# A minibinder against a bacteriocin transport accessory protein

A tyrosine on a helix marks this site on the bacteriocin transport accessory protein from Bacillota. Its ring offers a packing surface beside loops bearing backbone, polar and hydrophobic groups. All structures and outcomes here were computed, with no affinity measurements behind them.

Target sequence: MKKFLSCLSLCCLVLLSGCSSPEAFQEVEIDAKELQEKLDDKEDFVVIVEREGCSYCEALDAYIEETKQEHAGLVLYKLDSTDFDLKREKEEDMTLVTTNEDGQILLKMAPYFLYTPSLYIVEDGKAIQAGIGYNDLTHEVSLWDVDSTIDFNQAEPQDFWSFVENGQAK

Starting binder: MTVDEFVDSLSLEELKEFMKEFAKSHPDDDDAQNVYIVYQPPAEKNEETFRIAMKRFLKKQLSK

Here is the predicted structure of the unmutated complex.
């Protein structure tokens, strides 16, 4: 009886102590199939869309590496759109088209996707907020509606890490 | 004239119009789009970052 009670007390203390360590920030690379699965499963998450040759994508990646130790517990998914064959039909279009299957998955989530880097907060498998571009001097993204073309004179800045934090699953 | 002198010689509205027209004529240039989209001022602090970004951007363009 006393020996059993002492073991139970110790197990409770160990469990409590083990729960106090936050997980490191996680950046998780996904492909278009994995994106589709997360959308079909109605997940809540944040995804950044990048491509090769995007200088501001590189600047943002460097900022993340420099600051990620201050952001334990956050998760950011990363989609490389380099090979999605996204193109304008007409020069003045504010939307892209593609016959590439992976690009079609992206455009189904974000029909007004145009530029990289772009971030999306997804709730219940639907993108509800966009963060477009990256200001590498203020570390901000430009907030925009997922459901409309960009009006470049009306975008509101938000801190990058605040955007990521606001989109975490609850 | 240096890039710095050129940028310093223009008003904010002239720089905005320049970058707007550049971005329109280069719709697939993410750097150009990023400079036009995210460095736009509503505030004076954002004007300074826009001018810095414009100087960096133009120096990069001319070095090619």
């Amino acid at each position: 009886m006393k020996k059993f009670l002492s073991c139970l007390s110790l197990c409770c203390l160990v469990l409590l102590s083990g729960c106090s360590s936050p997980e490191a920030f996680q950046e998780v690379e996904i492909d278009a199939k994995e994106l589709q699965e997360k959308l079909d499963d109605k997940e809540d998450f944040v995804v950044i869309v990048e491509r090769e040759g995007c200088s501001y994508c590189e600047a943002l990646d460097a900022y993340i590496e420099e600051t990620k130790q201050e952001h334990a517990g956050l998760v950011l998914y990363k989609l490389d759109s380099t090979d999605f064959d996204l193109k304008r039909e007409k020069e003045e279009d504010m939307t892209l088209v593609t016959t590439n299957e992976d690009g079609q998955i992206l455009l189904k989530m974000a029909p007004y996707f145009l530029y990289t880097p772009s971030l999306y907060i997804v709730e219940d498998g639907k993108a509800i907020q966009a963060g477009i571009g990256y200001n590498d001097l203020t570390h901000e993204v430009s907030l925009w509606d997922v459901d409309s073309t960009i009006d470049f004179n009306q975008a509101e800045p938000q801190d990058f890490w605040s955007f990521v934090e606001n989109g975490q699953a609850k | 004239m240096t890039v710095d002198e050129f940028v310093d010689s223009l008003s904010l509205e002239e720089l905005k119009e320049f970058m707007k027209e550049f971005a329109k004529s280069h719709p697939d240039d993410d750097d150009a789009q990023n400079v036009y989209i995210v460095y736009q001022p509503p505030a004076e602090k954002n004007e300074e970052t826009f001018r810095i970004a414009m100087k960096r951007f133009l120096k990069k363009q001319l070095s090619k």

The binder's third helix lay against that tyrosine, target Tyr56, and the target stretch from Ile132 to Leu137, with the fourth helix alongside. Each candidate was made from the current lead, the best design so far, and compared with it. Swapped residues always belong to the binder, and the partners they touch to the target.

## The central helix and its approach loop

The first candidate had alanine in place of Pro27, which packed on target Arg88 and bonded to it through the backbone, and phenylalanine in place of Tyr36, which lay on Phe152. Predicted affinity fell. Those contacts survived, and binder Asp28 gained a salt bridge to Arg88, so the contacts did not explain the decline.

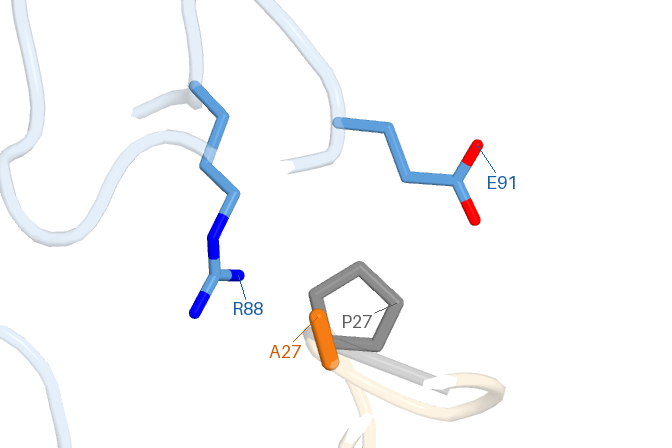
Alanine (orange) in place of Pro27 (gray), with target Arg88 and Glu91 (blue). The close-ups each come from a single predicted structure, whose polar contacts are dashed; the discussion ignores those that don't recur across predictions.

Next came asparagine in place of Lys24, valine in place of Asp31 and aspartate in place of Tyr39. The lysine had grazed target Glu91, Asp31 had hydrogen-bonded to Ser55 and packed on Tyr56, and Tyr39 had touched Tyr56, Asn135 and Asp136. The predicted effect was strongly negative. No reliable pose emerged; losing a ring and bringing negative charge near target Asp136 may have contributed.

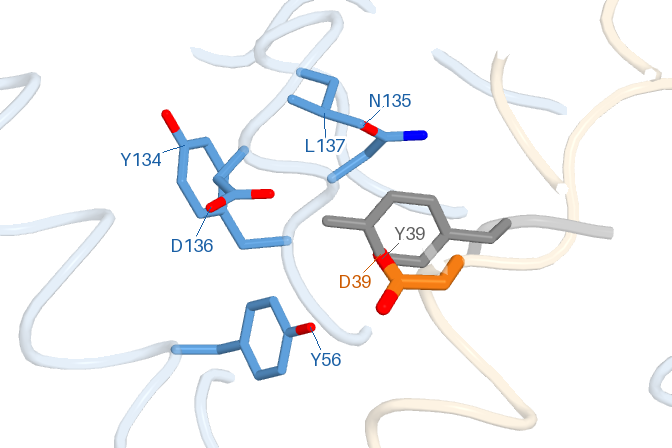
Aspartate in place of Tyr39, overlaid on the lead's pose with target Tyr56 and Asp136.

Histidine in place of Asp28, which skimmed target Arg88, accompanied glycine in place of Val38, which packed on Gly133 and Asn135. Predicted affinity was essentially unchanged, and the lead stayed. The histidine had no steady partner and the glycine only brushed the target, but the backbone of binder Ile37 gained a bond to Ser142. Bulk at position 38 seemed dispensable.

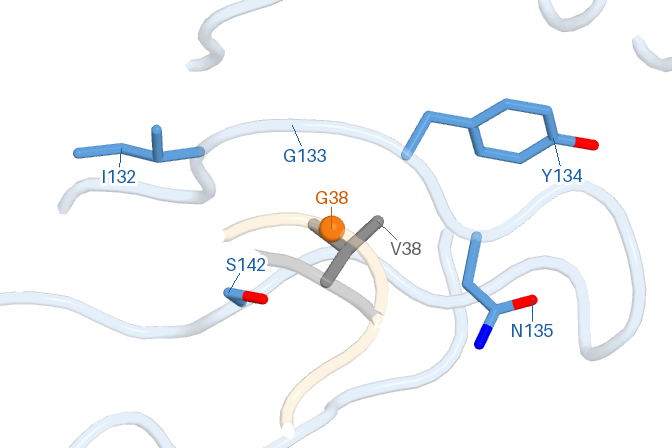
Glycine in place of Val38, with target Gly133, Asn135 and Ser142.

Another candidate combined alanine in place of Val38, phenylalanine in place of Tyr39 and valine in place of Thr49. The threonine had touched target Leu137, and the tyrosine had hydrogen-bonded to Asp136. It was superior by the score and became the current lead. Ala38 packed from target Gly133 through Asn135, Phe39 traded the Asp136 bonds for contact with Leu137, and Val49 reached Leu137 and Thr138. A closer, more hydrophobic fit was plausible, though no swap could be credited alone.

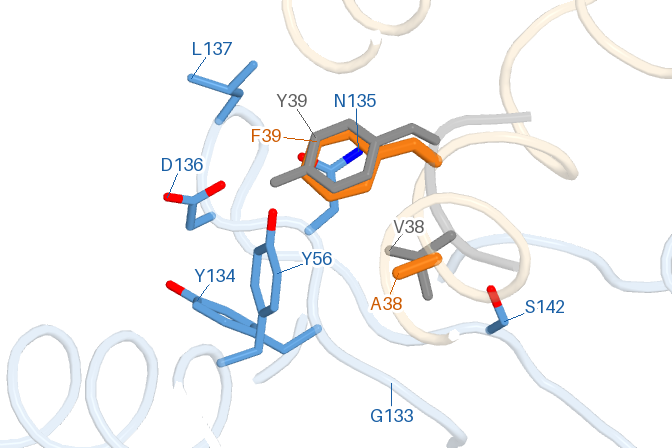
Alanine in place of Val38 and phenylalanine in place of Tyr39, with target Tyr56, Asn135 and Leu137.

## Along target Tyr134 and Asn135

Binder Asn34 packed on target Tyr56 and hydrogen-bonded to the backbone of Tyr134. Serine in place of Asn34 was tried with leucine in place of Lys45, which had no lasting contact. Predicted affinity fell sharply. The binder could not be placed with confidence, perhaps because serine was too short to make the asparagine's bond.

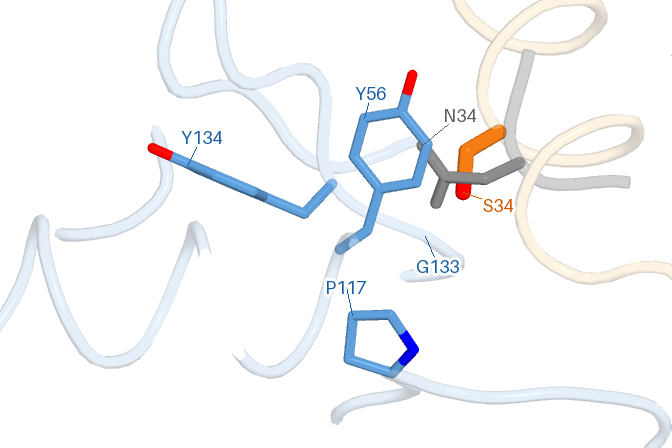
Serine in place of Asn34, with target Tyr56 and Tyr134.

The following candidate carried tyrosine in place of Asn34, lysine in place of Ala38 and serine in place of Pro42, which rested on target Pro157. It was far inferior by the score. Its pose was uncertain, and either larger side chain could have crowded the target backbone around Tyr134.

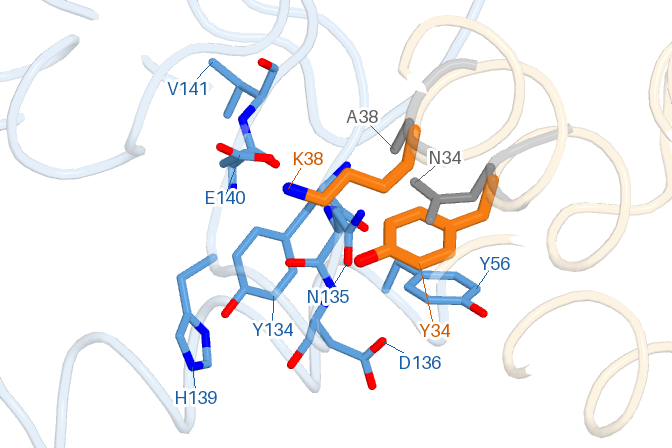
Lysine in place of Ala38 and tyrosine in place of Asn34, overlaid on the lead's pose with target Tyr56, Tyr134 and Asn135.

Glutamine in place of Ala38, tyrosine in place of Phe39 and histidine in place of Pro42 altered the residues facing target Gly133, Tyr56 and Pro157, respectively. The set was expected to reduce affinity greatly. Gln38 bonded to target Ile132 and Ser142, and Tyr39 to Asp136, but His42 made no steady contact and binder Ile37 lost its backbone bond to Ser142. The glutamine may have displaced a better interaction.

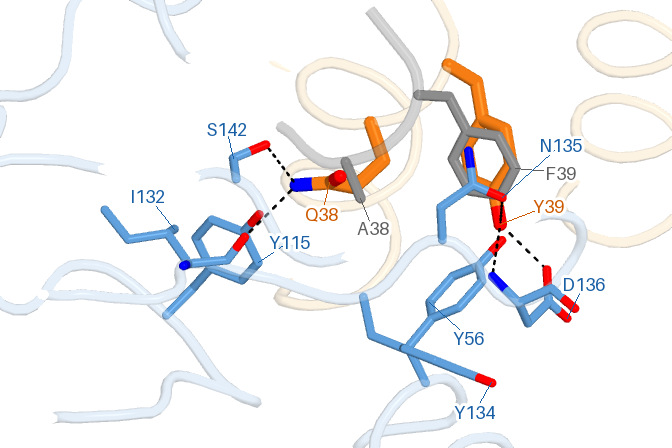
Glutamine in place of Ala38 and tyrosine in place of Phe39, with target Ile132, Asp136 and Ser142.

A related candidate had asparagine in place of Ala38 and tyrosine in place of Phe39, both positions that packed on target Asn135. The predicted effect was negative. Asn38 bonded to target Tyr115, Ile132 and Ser142, yet binder Ile37 again lost Ser142, and Pro42 left Pro157. Buried polar groups must shed water, so their new hydrogen bonds may have brought no net gain.

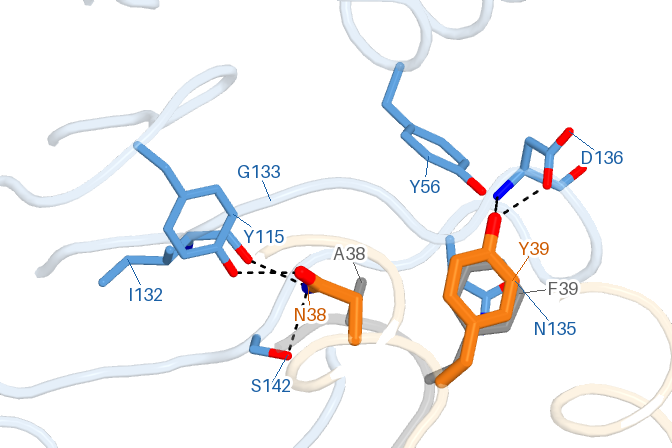
Asparagine in place of Ala38 and tyrosine in place of Phe39, with target Tyr115, Ser142 and Asp136.

## The flanks of the central helix

Binder Asp31 touched target Tyr56, Ile37 nestled among Tyr115, Ile132 and Phe152, and Gln40 bonded to Asn153. With proline in place of Asp31, glutamine in place of Ile37 and leucine in place of Gln40, predicted affinity fell steeply. No dependable pose remained. Proline could have disturbed the helix, and glutamine probably suited the hydrophobic patch poorly.

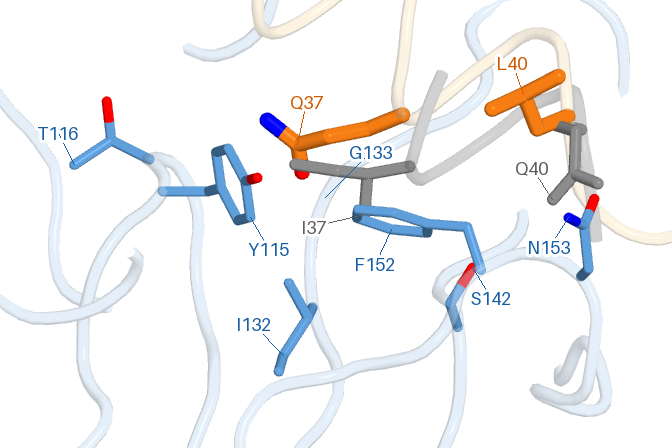
Glutamine in place of Ile37 and leucine in place of Gln40, with target Tyr115, Ile132 and Asn153.

Arginine in place of Pro42, the partner of target Pro157, was paired with aspartate in place of Ala53, which just reached Leu137. This candidate was much inferior by the score. Arg42 formed a salt bridge with target Glu140, but Asp53 sat near the like charge of Asp136, and binder Phe39 lost Leu137. Repulsion and disturbed packing may have outweighed the bridge.

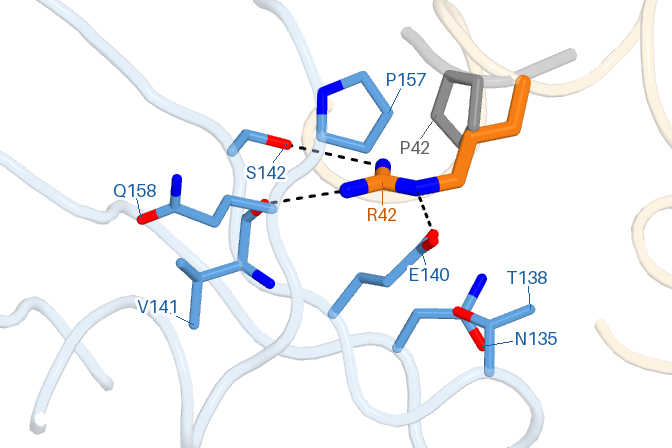
Arginine in place of Pro42, with target Glu140, Ser142 and Pro157.

Then came glutamate in place of Asp30, which formed a salt bridge with target Arg51, and asparagine in place of Phe39, which packed on Tyr56, Asn135 and Leu137. The pair was expected to reduce affinity. Glu30 kept the bridge and added bonds to target Thr116, whereas Asn39 only grazed Asn135. The missing ring was the likelier cost.

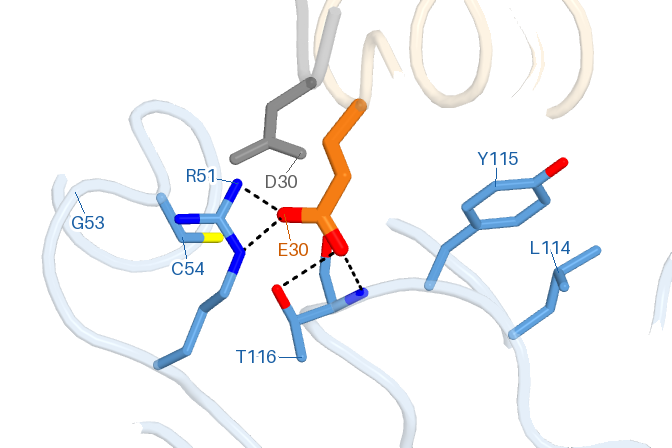
Glutamate in place of Asp30, with target Arg51, Tyr115 and Thr116.

## The face around target Tyr56

Two residues that packed on target Tyr56 changed together, with glutamine in place of Asn34 and tyrosine in place of Phe39. Predicted affinity fell a long way. The binder's placement was unreliable. Since Tyr39 had been compatible with a defined pose before, suspicion rested on the longer amide at 34.

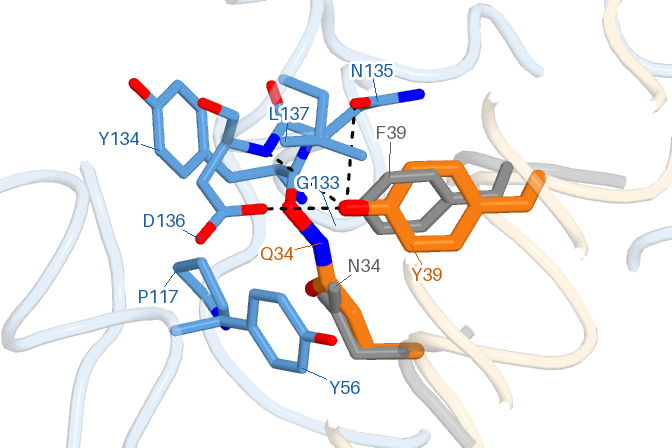
Tyrosine in place of Phe39 and glutamine in place of Asn34, with target Tyr56, Tyr134 and Asp136.

Glutamate in place of Asp31, beside target Tyr56, came with arginine in place of Ala38, against Gly133 through Asn135. The predicted effect was severely negative. No trustworthy pose resulted. As with lysine, a long charged chain may not have fitted the alanine's space.

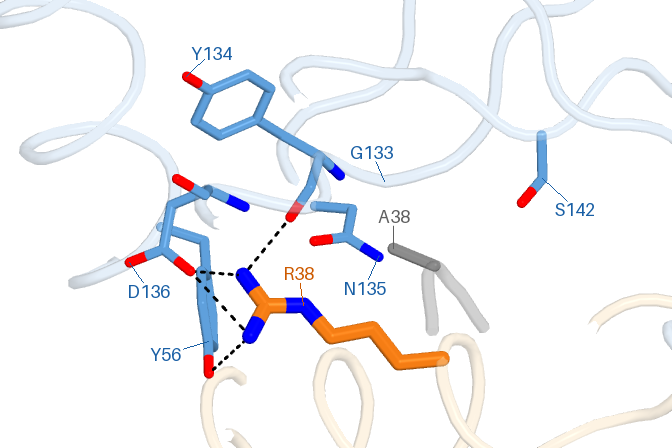
Arginine in place of Ala38, with target Gly133, Tyr134 and Asn135.

Lysine in place of Phe39 and tyrosine in place of Val49 changed two residues that covered target Leu137. The candidate proved far inferior by the score. Its binding geometry was unresolved, but charge at one position and bulk at the other could both have spoiled that packing.

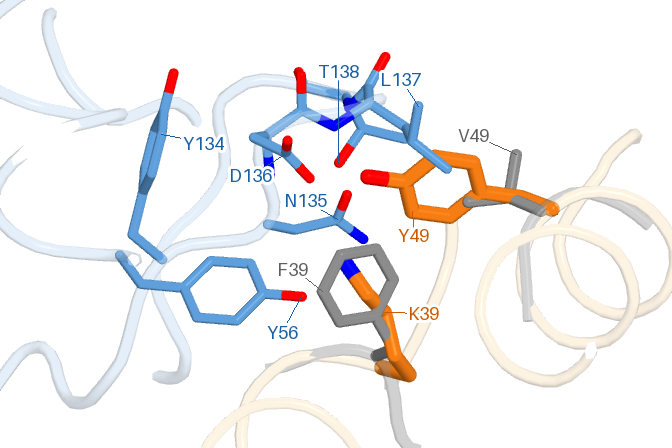
Tyrosine in place of Val49 and lysine in place of Phe39, overlaid on the lead's pose with target Tyr56, Leu137 and Thr138.

Serine in place of Asn34 returned, now with threonine in place of Ile37; the originals had engaged target Tyr134 and the patch around Ile132, respectively. Predicted affinity fell heavily. Again the pose was in doubt. Both side chains were shorter, and serine's earlier showing left the threonine's share unclear.

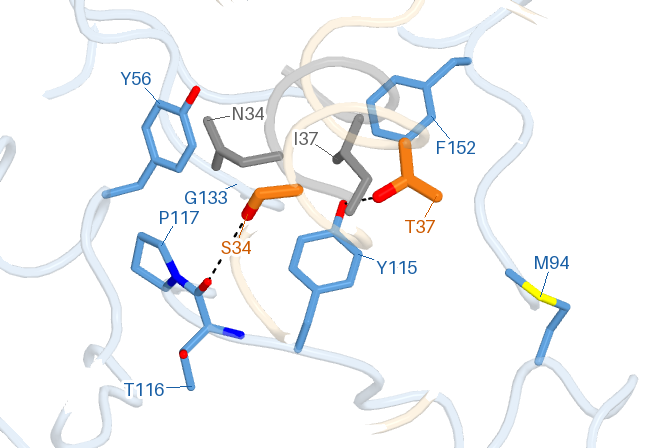
Threonine in place of Ile37 and serine in place of Asn34, with target Tyr56, Tyr115 and Phe152.

## The rim and the neighboring helix

Glutamine in place of Met19, which had no steady target contact, was combined with leucine in place of Gln40, the partner of target Asn153. The predicted effect was positive, and this candidate became the current lead. Gln19 stayed clear of the target, Leu40 barely reached Asn153, and binder Pro27 gained a backbone bond to Tyr115. The contacts offered little explanation, though leucine at 40 was evidently tolerated.

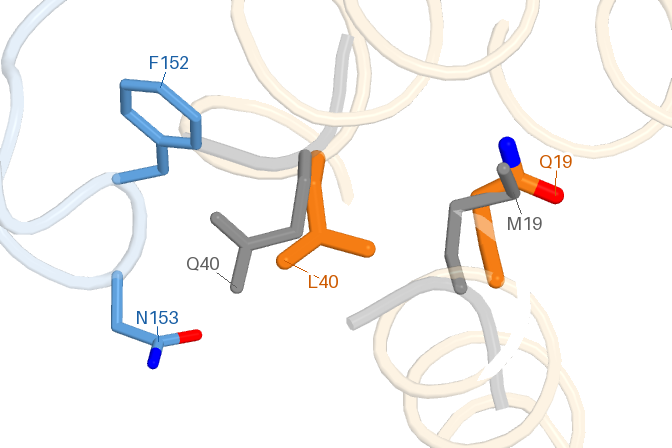
Leucine in place of Gln40 and glutamine in place of Met19, with target Phe152 and Asn153.

Binder Pro42 now only brushed target Asn135 and Pro157, while Phe57 had no regular partner. Valine in place of Pro42 and leucine in place of Phe57 were together expected to enhance affinity, and both were carried forward. Val42 packed on target Pro157, binder Ile37 reached Ile150, and Leu57 stayed off the interface. Snugger hydrophobic contact may have helped, although an effect within the binder was also possible.

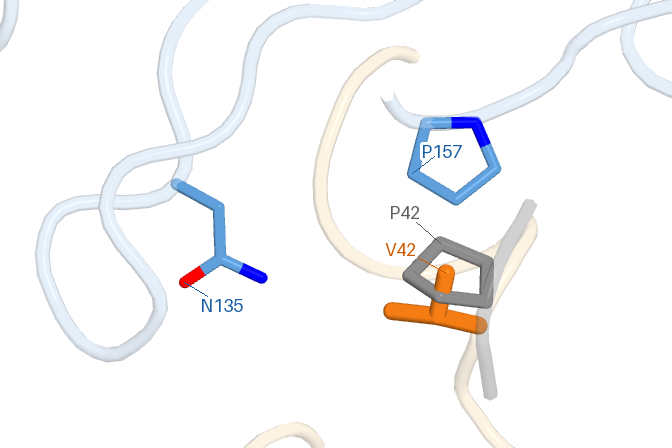
Valine in place of Pro42, with target Asn135 and Pro157.

The next candidate had glutamine in place of Pro27, whose backbone bonded to target Arg88, and tryptophan in place of Phe39, beside Tyr56 and Leu137. Predicted affinity fell markedly. Gln27 bonded to target Arg88 and Glu91, and Trp39 kept the phenylalanine's partners. However, binder Asp28 lost its salt bridge and Ala38 its backbone bond to target Asn135. The larger ring or a loosened loop may have shifted the helix.

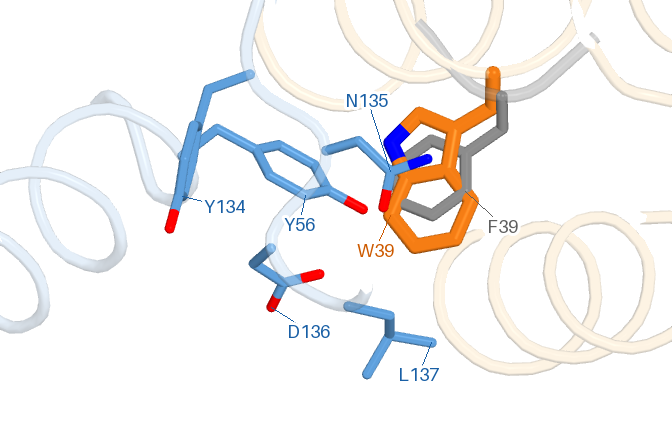
Tryptophan in place of Phe39, with target Tyr56, Asn135 and Leu137.

Glutamate in place of Asp30 and glutamine in place of Asn34 lengthened the partners of target Arg51 and Tyr134. The candidate was far inferior by the score. Both interactions persisted, and Gln34 added a bond to target Thr116, but binder Asp31, Ile37 and Ala38 lost packing on Tyr56, Ile150 and Gly133, respectively. The extra length may have pushed the helix outward.

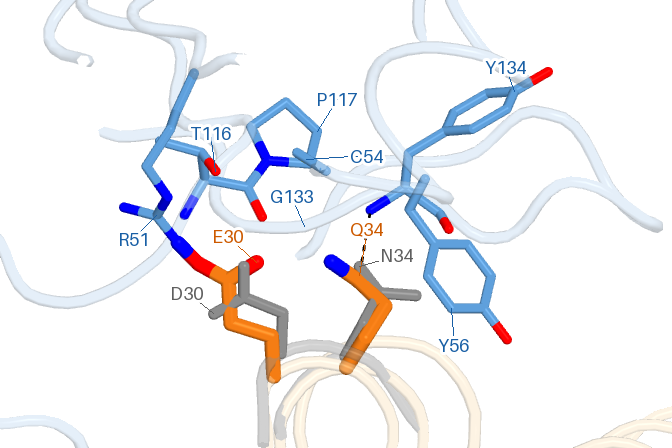
Glutamine in place of Asn34 and glutamate in place of Asp30, with target Arg51, Thr116 and Tyr134.

## What the target wants from a binder

The best design was the lead that introduced Val42 and Leu57, and it also retained Gln19, Ala38, Phe39, Leu40 and Val49. It was far superior to the start by the score, with a confidently modelled interface.

Final binder: MTVDEFVDSLSLEELKEFQKEFAKSHPDDDDAQNVYIAFLPVAEKNEEVFRIAMKRLLKKQLSK

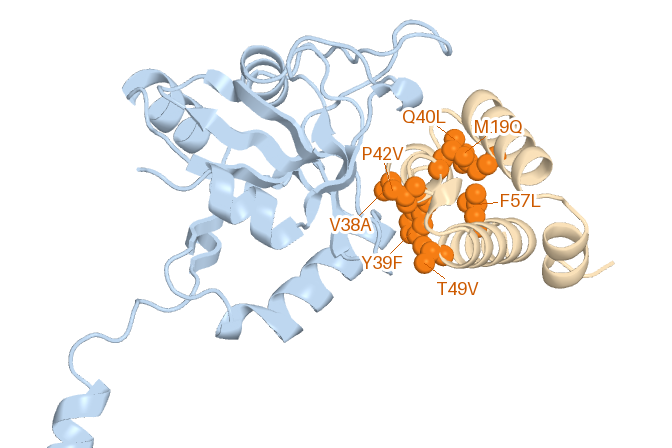
The final complex, with the target pale blue, the binder pale orange and side chains differing from the start as orange spheres.

The predictions favored a closely seated helix. Its core was asparagine at binder position 34, bonding to the backbone of target Tyr134; isoleucine at 37, against Tyr115 and Ile132; a small residue such as alanine at 38; and phenylalanine at 39, spanning Tyr56 and Leu137. Compact hydrophobic side chains at 42 and 49 covered target Pro157 and Leu137. Around the edge, binder Asp28, Asp30 and Arg56 paired with target Arg88, Arg51 and Asp136.

The predictions disfavored replacing binder Pro27 or Asn34, larger polar residues at 38, polar substitutes at 37, loss or enlargement of the ring at 39, and negative charge near target Asp136. Because swaps always came in groups, these preferences remain inferences. Overall, the computed results favored a close fit over additional hydrogen bonds.